# Designing a minibinder against a Pseudomonas TIGR02391 family protein

The target was a TIGR02391 family protein from Pseudomonas, possibly a single domain of it. Its site was a largely helical surface, formed by one stretch near the N-terminus and another near the C-terminus.

Target sequence: MIFGYIDLAVRFFDSPDLAISTAFRRLEDIVRDRIGVYDKSGSNLFKRAFEGDQSVLHWDDLDRGEQTGKSGLFVAVFLAYRNPRAHREMITDPSEAVREFMLINQLYILEALSIPRVNDVSV

The starting design, a 76-residue minibinder: QSFFLNMSEEQIRELVSKALEKNIPNPEEKVEQVKSMNTAEIIEFLKKLVESISDPKLKKIFEFATEFVKVIKASQ

Computed backbone of the complex, before any changes:
Amino acid sequence: MIFGYIDLAVRFFDSPDLAISTAFRRLEDIVRDRIGVYDKSGSNLFKRAFEGDQSVLHWDDLDRGEQTGKSGLFVAVFLAYRNPRAHREMITDPSEAVREFMLINQLYILEALSIPRVNDVSV
Amino acid sequence: QSFFLNMSEEQIRELVSKALEKNIPNPEEKVEQVKSMNTAEIIEFLKKLVESISDPKLKKIFEFATEFVKVIKASQ
């Protein structure tokens, strides 16, 4: 169900920077809870979750380049759009704000499609 | 998981109704109108609403709402 995102969308209309920041925070909380690692935040959290052969989560049926690309998207989007927003207001243009919100939505989709790695117990 | 790009028409009506209730004085007539609209009709309704608003802050709220619904429609 998508109703948990409706209240965020309503807030987006009158406070887009705050709504975008909240969307990033919720994504961090979702990922942190999924991987059980509570001492990491931001890009370090997403790296532990998705980056490299020892990541906690991955995408089934993707080659290594695709895994690297999708894991890197979390880190790059967070650095480009979340970190600057933590320090200042950034948005006045509606079209630009919607485009940034859609980038975050793509990360939510990728997070939802990810699955825990099936680890060999003799690793 | 809940993703706004997968909103149904009913969820879009709810979103727009909530935005009206939060921001428009005496929103009841507009909310009732929205209940019977499809997404294309909602976009046109929002565009006309934006044109009728003189308060720049309020105008911007519904410009954001218009762009948001347009993107959802285009994604489906």

The binder met this surface with its N-terminal loop, helix 1 and helix 4. Each variant was made from the best design so far, called the parent sequence, and compared with it. All structures and binding effects were computed rather than measured, so they may be mistaken.

## Helix 4 beside the target's Pro94

The first mutation, F64Y, added a hydroxyl to binder Phe64, which lay against the target's Phe12, Phe13, Pro16, Pro94 and Ala97. Against the parent sequence, the variant won on predicted affinity and was carried forward. Tyr64 kept the same neighbours, so the contacts offered no clear explanation, though a polar tip may suit this spot near the target's backbone.

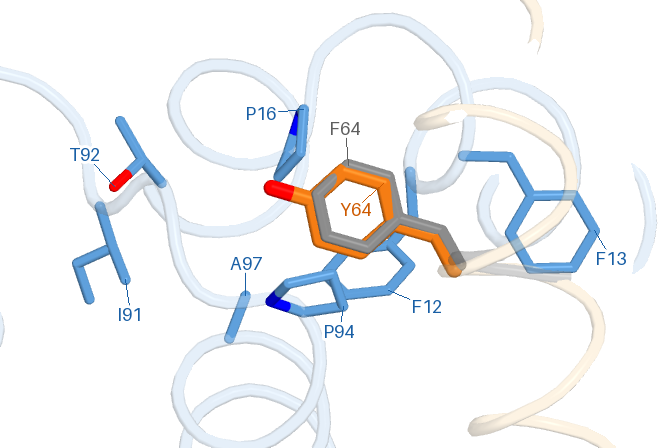
F64Y, with the old side chain gray, the new one orange, and target Phe12, Phe13, Pro16 and Pro94 among the blue residues. Here and below, any dashes link polar atoms that lie close in one sampled model; the text counts only contacts that most of the models share.

Next door, E63Q removed the charge from binder Glu63, which only grazed target Pro94. The swap left an equally good binder in the prediction, and the parent sequence stayed. Gln63 made no lasting contact with the target, suggesting that this charge mattered little.

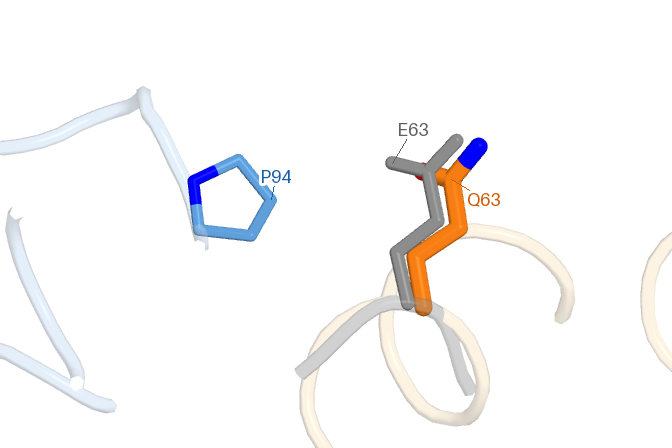
E63Q beside target Pro94.

## The face around the target's Phe13 and Phe101

F4A+L15E changed two hydrophobic residues. In the binder's loop, Phe4 touched target Tyr5, Ala9, Phe101, Met102 and Asn105, while Leu15 in helix 1 covered target Ile6, Ala9, Val10 and Phe13. For predicted binding, the pair was severely detrimental and was discarded. The variant could not be placed reliably on the target. Losing a large ring and burying a carboxylate could each be costly, but their effects were not separated.

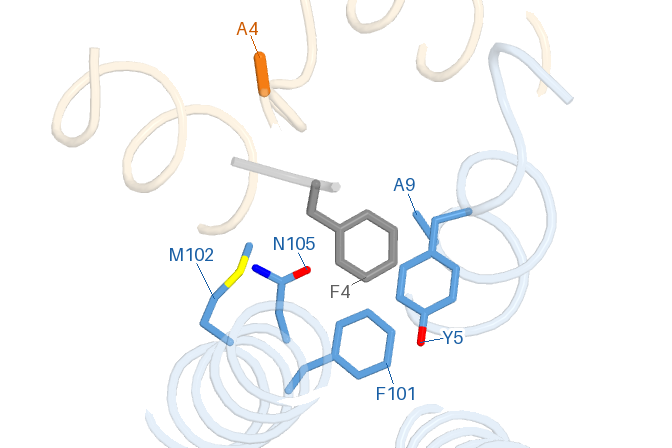
F4A laid onto the earlier design's pose, with target Tyr5, Ala9, Phe101, Met102 and Asn105.

In helix 1, E14D+A19I shortened binder Glu14, which rested on target Ile6, and enlarged binder Ala19, which faced target Phe13. The variant behaved as a compromised binder in the modelling and was dropped. No dependable binding geometry emerged. A branched isoleucine may have crowded the target's ring, although aspartate, a poor helix former, could also have contributed.

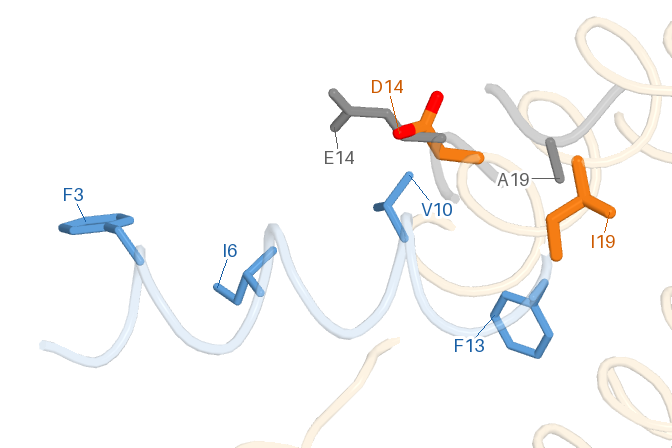
E14D+A19I with target Phe3, Ile6, Val10 and Phe13.

F68H replaced binder Phe68, which reached from helix 4 in among target Ala9, Phe12, Phe13, Phe101 and Met102. Predicted binding deteriorated sharply versus the parent sequence, which was retained. The binder's position became uncertain, probably because a smaller, polar imidazole gives up water on burial and finds little to hydrogen-bond with in such an oily pocket.

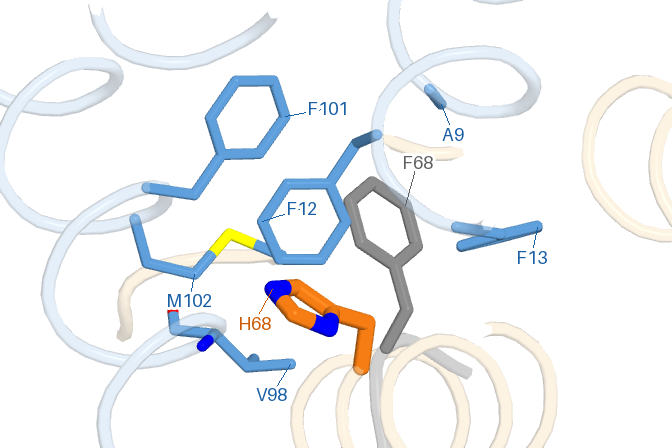
F68H laid onto the earlier design's pose, with target Ala9, Phe12, Phe13, Val98, Phe101 and Met102.

Also in helix 4, A65G+I72L altered binder Ala65, which sat on target Phe13, and Ile72, which brushed target Met102. When assessed, the variant was predicted to underperform the parent sequence and was set aside. Gly65 scarcely reached the target's ring, and Leu72 had no stable partner. Elsewhere, binder Asn23 gained a hydrogen bond to target Asp14, but binder Lys18 lost its salt bridge to target Asp7. Glycine may have loosened both packing and helix, though neither mutation was tested alone.

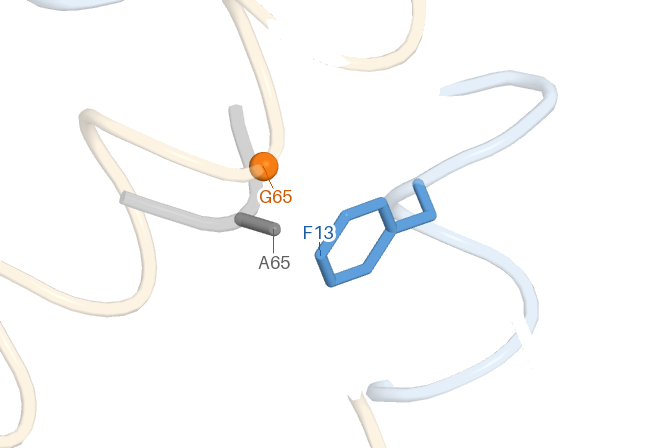
A65G beside target Phe13.

## The N-terminus and the far end of helix 4

S2M+P27S changed binder Ser2, which lay against target Tyr5, and Pro27 in helix 2, which made no regular contact with the target. The variant beat the parent sequence on predicted affinity, and both mutations were kept. Met2 lightly touched target Tyr5, Asn105 and Tyr108, while Ser27 stayed off the interface. Such faint contacts did not explain the gain or show which mutation supplied it.

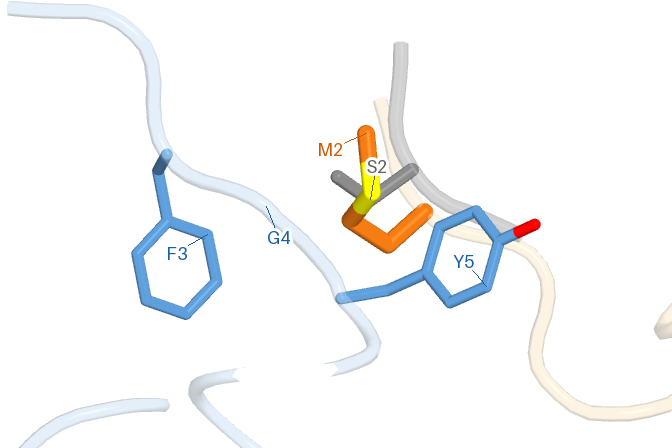
S2M with target Phe3, Gly4 and Tyr5.

V71T put a hydroxyl in place of a methyl on binder Val71, which contacted target Val98 and Met102. Swapping it in left modelled binding about as strong, so valine stayed. Thr71 held on to Val98 but not Met102, and the backbone of binder Phe4 lost its hydrogen bond to target Asn105. Position 71 was perhaps exposed enough to accept a polar group.

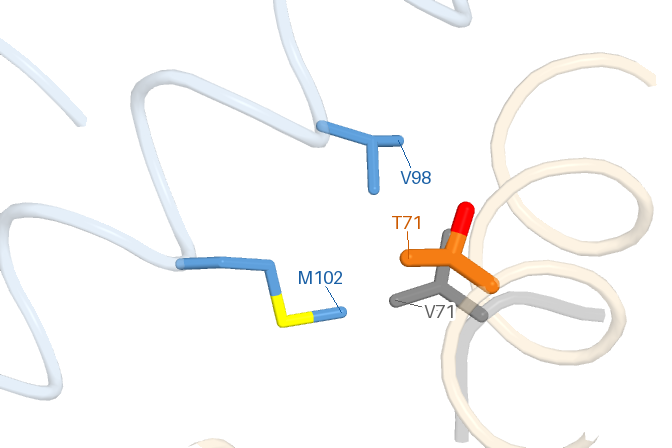
V71T with target Val98 and Met102.

## Helix 1 and the loop leading into it

E14Y+K22A placed a ring at binder Glu14, next to target Ile6, and trimmed binder Lys22, which skimmed target Val10 and Asp14. For binding, the combination was predicted to be strongly detrimental, and it was not kept. No trustworthy complex emerged to explain why. The tyrosine may have been too bulky, or the lysine's charge near Asp14 more useful than its light contact implied.

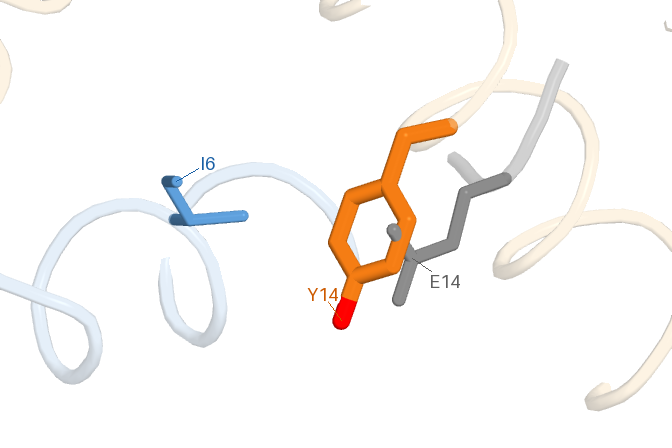
E14Y beside target Ile6.

A19K changed only binder Ala19, whose methyl met target Phe13. In the prediction, this variant behaved as a badly compromised binder, and alanine was retained. The binder found no convincing placement. Together with the earlier isoleucine variant, this suggested that the space over Phe13 was tight, and especially unsuited to a long, charged side chain.

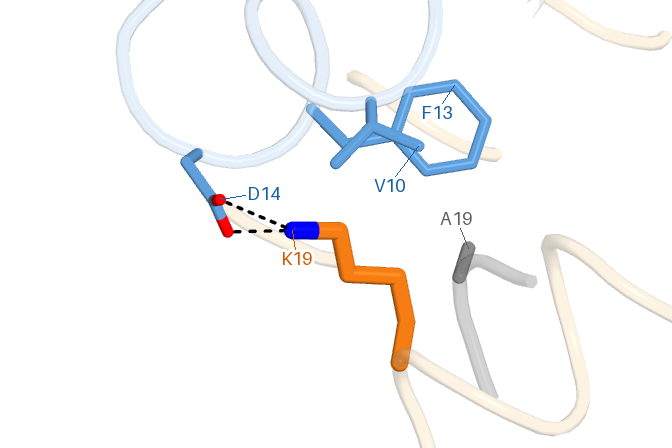
A19K with target Val10, Phe13 and Asp14.

One turn along, N23K introduced lysine at binder Asn23, which had no persistent target contact. Computed binding held steady versus the parent sequence, and the mutation was not adopted. Lys23 formed a salt bridge with target Asp14, and binder Lys18 settled against target Ile6 and Val10, while binder Tyr64 lost target Phe12. These changes may have cancelled, and exposed salt bridges often add little because water already satisfies both charges.

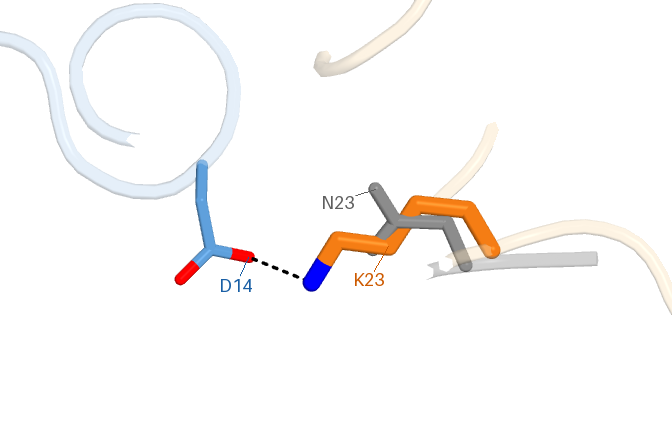
N23K beside target Asp14.

M7R put a charge at binder Met7, a loop residue lying on target Ile6. On assessment, it underperformed the parent sequence in predicted binding and was dropped. Arg7 left Ile6 and only just reached target Met102. The loop's contacts shifted too, with binder Phe4 trading target Tyr5 and Phe101 for Ala112. Methionine's hydrophobic contact probably helped keep the loop in register.

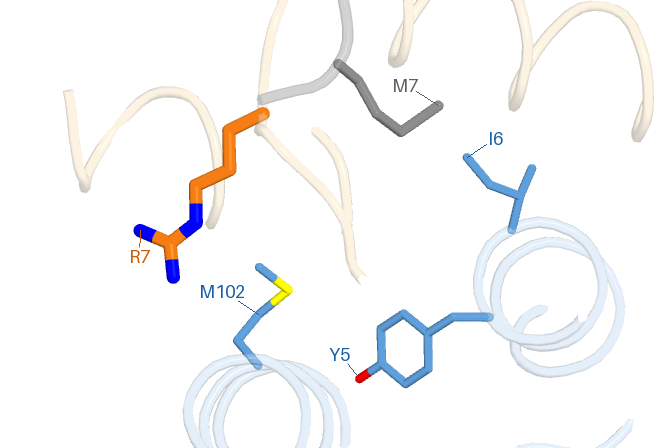
M7R with target Tyr5, Ile6 and Met102.

## The aromatic pocket and its rim

M2L+F68Y changed binder Met2, in light contact with target Tyr5, Asn105 and Tyr108, and binder Phe68, enclosed by target Ala9, Phe12, Phe13, Val98, Phe101 and Met102. Against the parent sequence, the variant lost on predicted affinity, and neither mutation was kept. Leu2 rested on Tyr5 and Tyr108, while Tyr68 stayed in the pocket but lost Val98. A buried hydroxyl would fit the histidine result, although the leucine could not be ruled out.

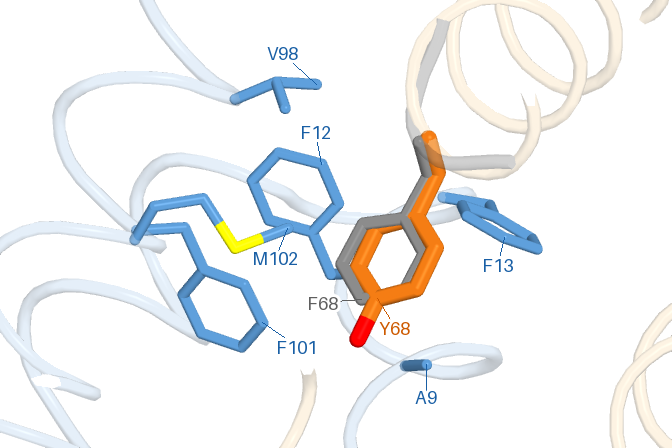
F68Y with target Ala9, Phe12, Phe13, Val98, Phe101 and Met102.

Y64R replaced binder Tyr64, which lay against target Phe12, Phe13, Pro16, Pro94 and Ala97 and by now hydrogen-bonded to the backbone of target Ile91. Swapping in arginine gave a stronger predicted binder, which became the parent sequence. Arg64 kept Phe13, Pro16 and Pro94 and hydrogen-bonded to the Phe13 backbone, while binder Lys22 gained a salt bridge with target Asp14. Like tyrosine, arginine has a nonpolar stem and a hydrogen-bonding tip, and its flexibility may have placed that tip better.

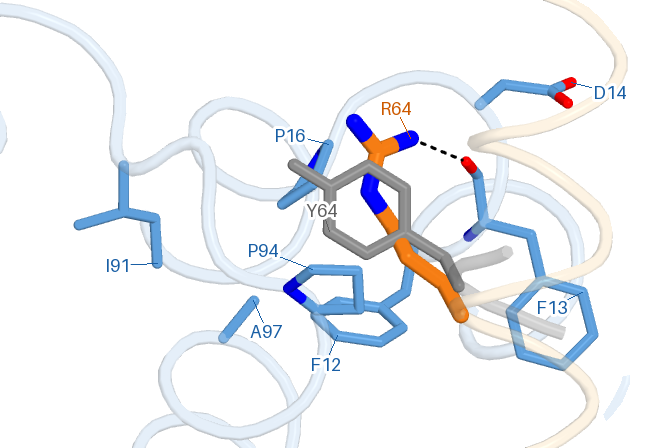
Y64R with target Phe12, Phe13, Asp14, Pro16, Ile91, Pro94 and Ala97.

## The N-terminal loop and neighbouring helical contacts

F3N exchanged binder Phe3, which spanned target Tyr108, Ile109 and Ala112, for a small amide. For predicted binding, this was beneficial, and it was carried forward. Asn3 touched only Ile109, and binder Glu14 came away from target Ile6. The reduced contact did not account for the gain, though the bulky ring may have constrained how the loop lay.

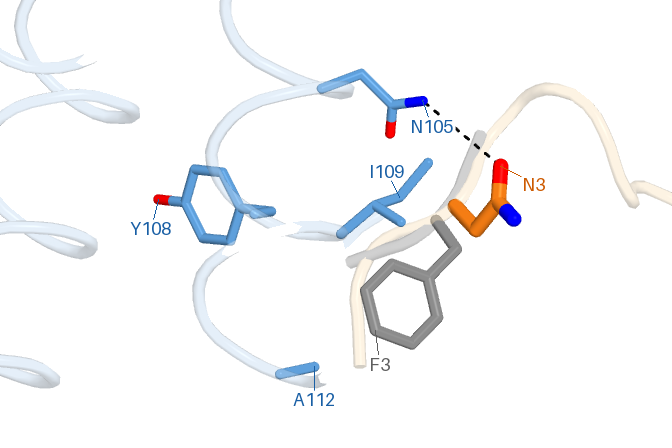
F3N with target Asn105, Tyr108, Ile109 and Ala112.

F4L altered binder Phe4, which nestled among target Tyr5, Ala9, Phe101, Met102 and Asn105, its backbone hydrogen-bonded to the last. The variant behaved as a weaker binder in the modelling, so phenylalanine stayed. Leu4 preserved the hydrogen bond and most of the packing but no longer reached Ala9. The site seemed to reward the ring's length and flat face, consistent with the earlier variant containing F4A.

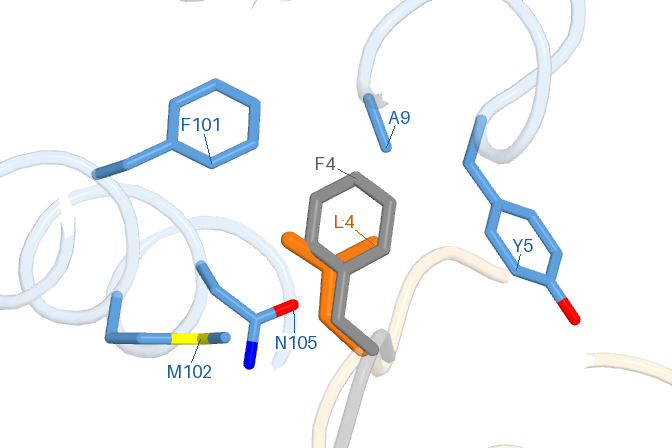
F4L with target Tyr5, Ala9, Phe101, Met102 and Asn105.

L15F+K60F introduced rings at binder Leu15, seated on target Ile6, Ala9, Val10 and Phe13, and binder Lys60, which grazed target Thr92 and Pro94. Predicted binding deteriorated greatly, and the parent sequence stood. No reliable arrangement of the complex was found. Phenylalanine may have overfilled the leucine's niche, but the change at position 60 could have shared the cost.

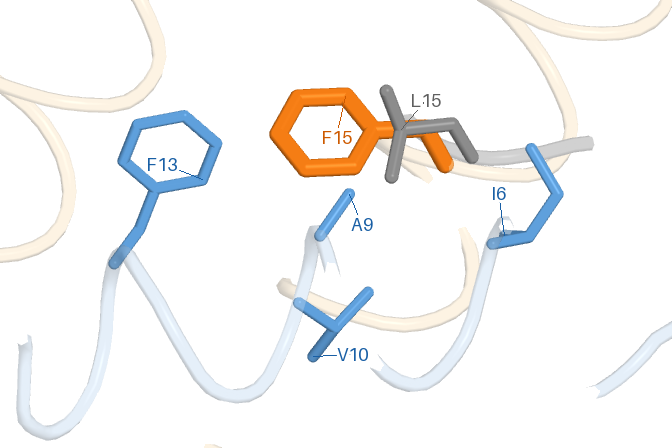
L15F with target Ile6, Ala9, Val10 and Phe13.

V71N returned to binder Val71, still against target Val98 and Met102. When assessed, it was predicted to perform like the parent sequence, which was left unchanged. Asn71 kept only Val98, just as threonine had, so contact with Met102 from this position appeared dispensable.

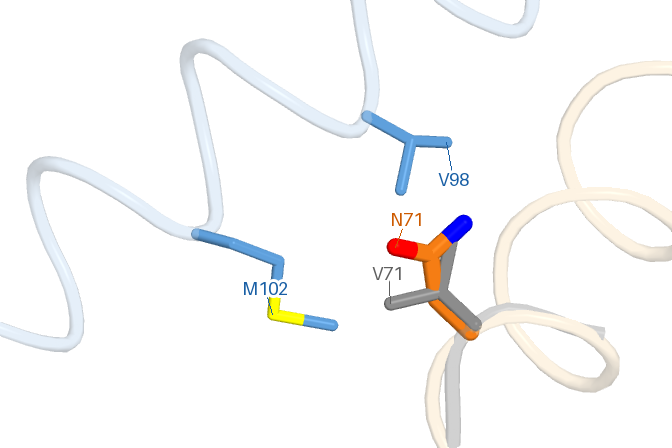
V71N with target Val98 and Met102.

N3S shortened binder Asn3, which leaned on target Ile109. Against the parent sequence, the variant lost on computed affinity and was not kept. Ser3 made only glancing contact with target Tyr5, Asn105 and Ile109, and binder Met2 slipped off target Asn105. Serine was perhaps too short to seat the loop, where phenylalanine had been too large.

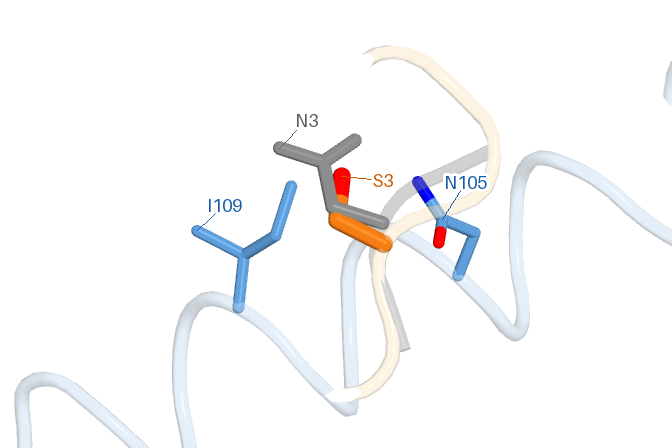
N3S with target Asn105 and Ile109.

## The whole interface

The best design was the parent sequence established by F3N. It carried S2M+F3N+P27S+F64R relative to the start and was predicted to bind far better, with a confidently modelled interface.

Final sequence: QMNFLNMSEEQIRELVSKALEKNIPNSEEKVEQVKSMNTAEIIEFLKKLVESISDPKLKKIFERATEFVKVIKASQ

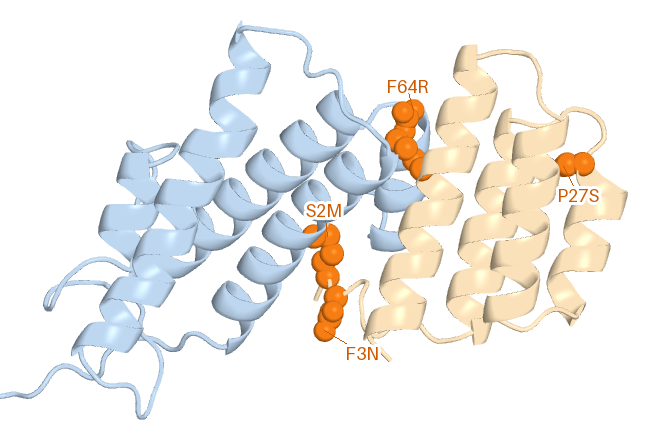
The final complex, with the target pale blue, the binder pale orange and the side chains that differ from the start as orange spheres.

The predictions favored a binder that covered the target's hydrophobic face around Ala9, Phe13, Phe101 and Met102 with closely fitting nonpolar side chains. On the binder, that meant phenylalanine at positions 4 and 68, a small alanine at 19 and methionine at 7. Binder Leu15 and Ala65 probably belonged to this core too, although they were changed only in pairs.

Around the core, the predictions favored arginine at binder position 64, reaching the target's backbone, and a medium-sized asparagine at 3. Binder Met2 and Ser27 were supported only together, while positions 23, 63 and 71 accepted the polar replacements tried without benefit. The changes to avoid, on these predictions, were putting charged or polar groups into the hydrophobic core, shrinking its aromatic anchors, and adding bulk where helix 1 lay close against the target's Phe13.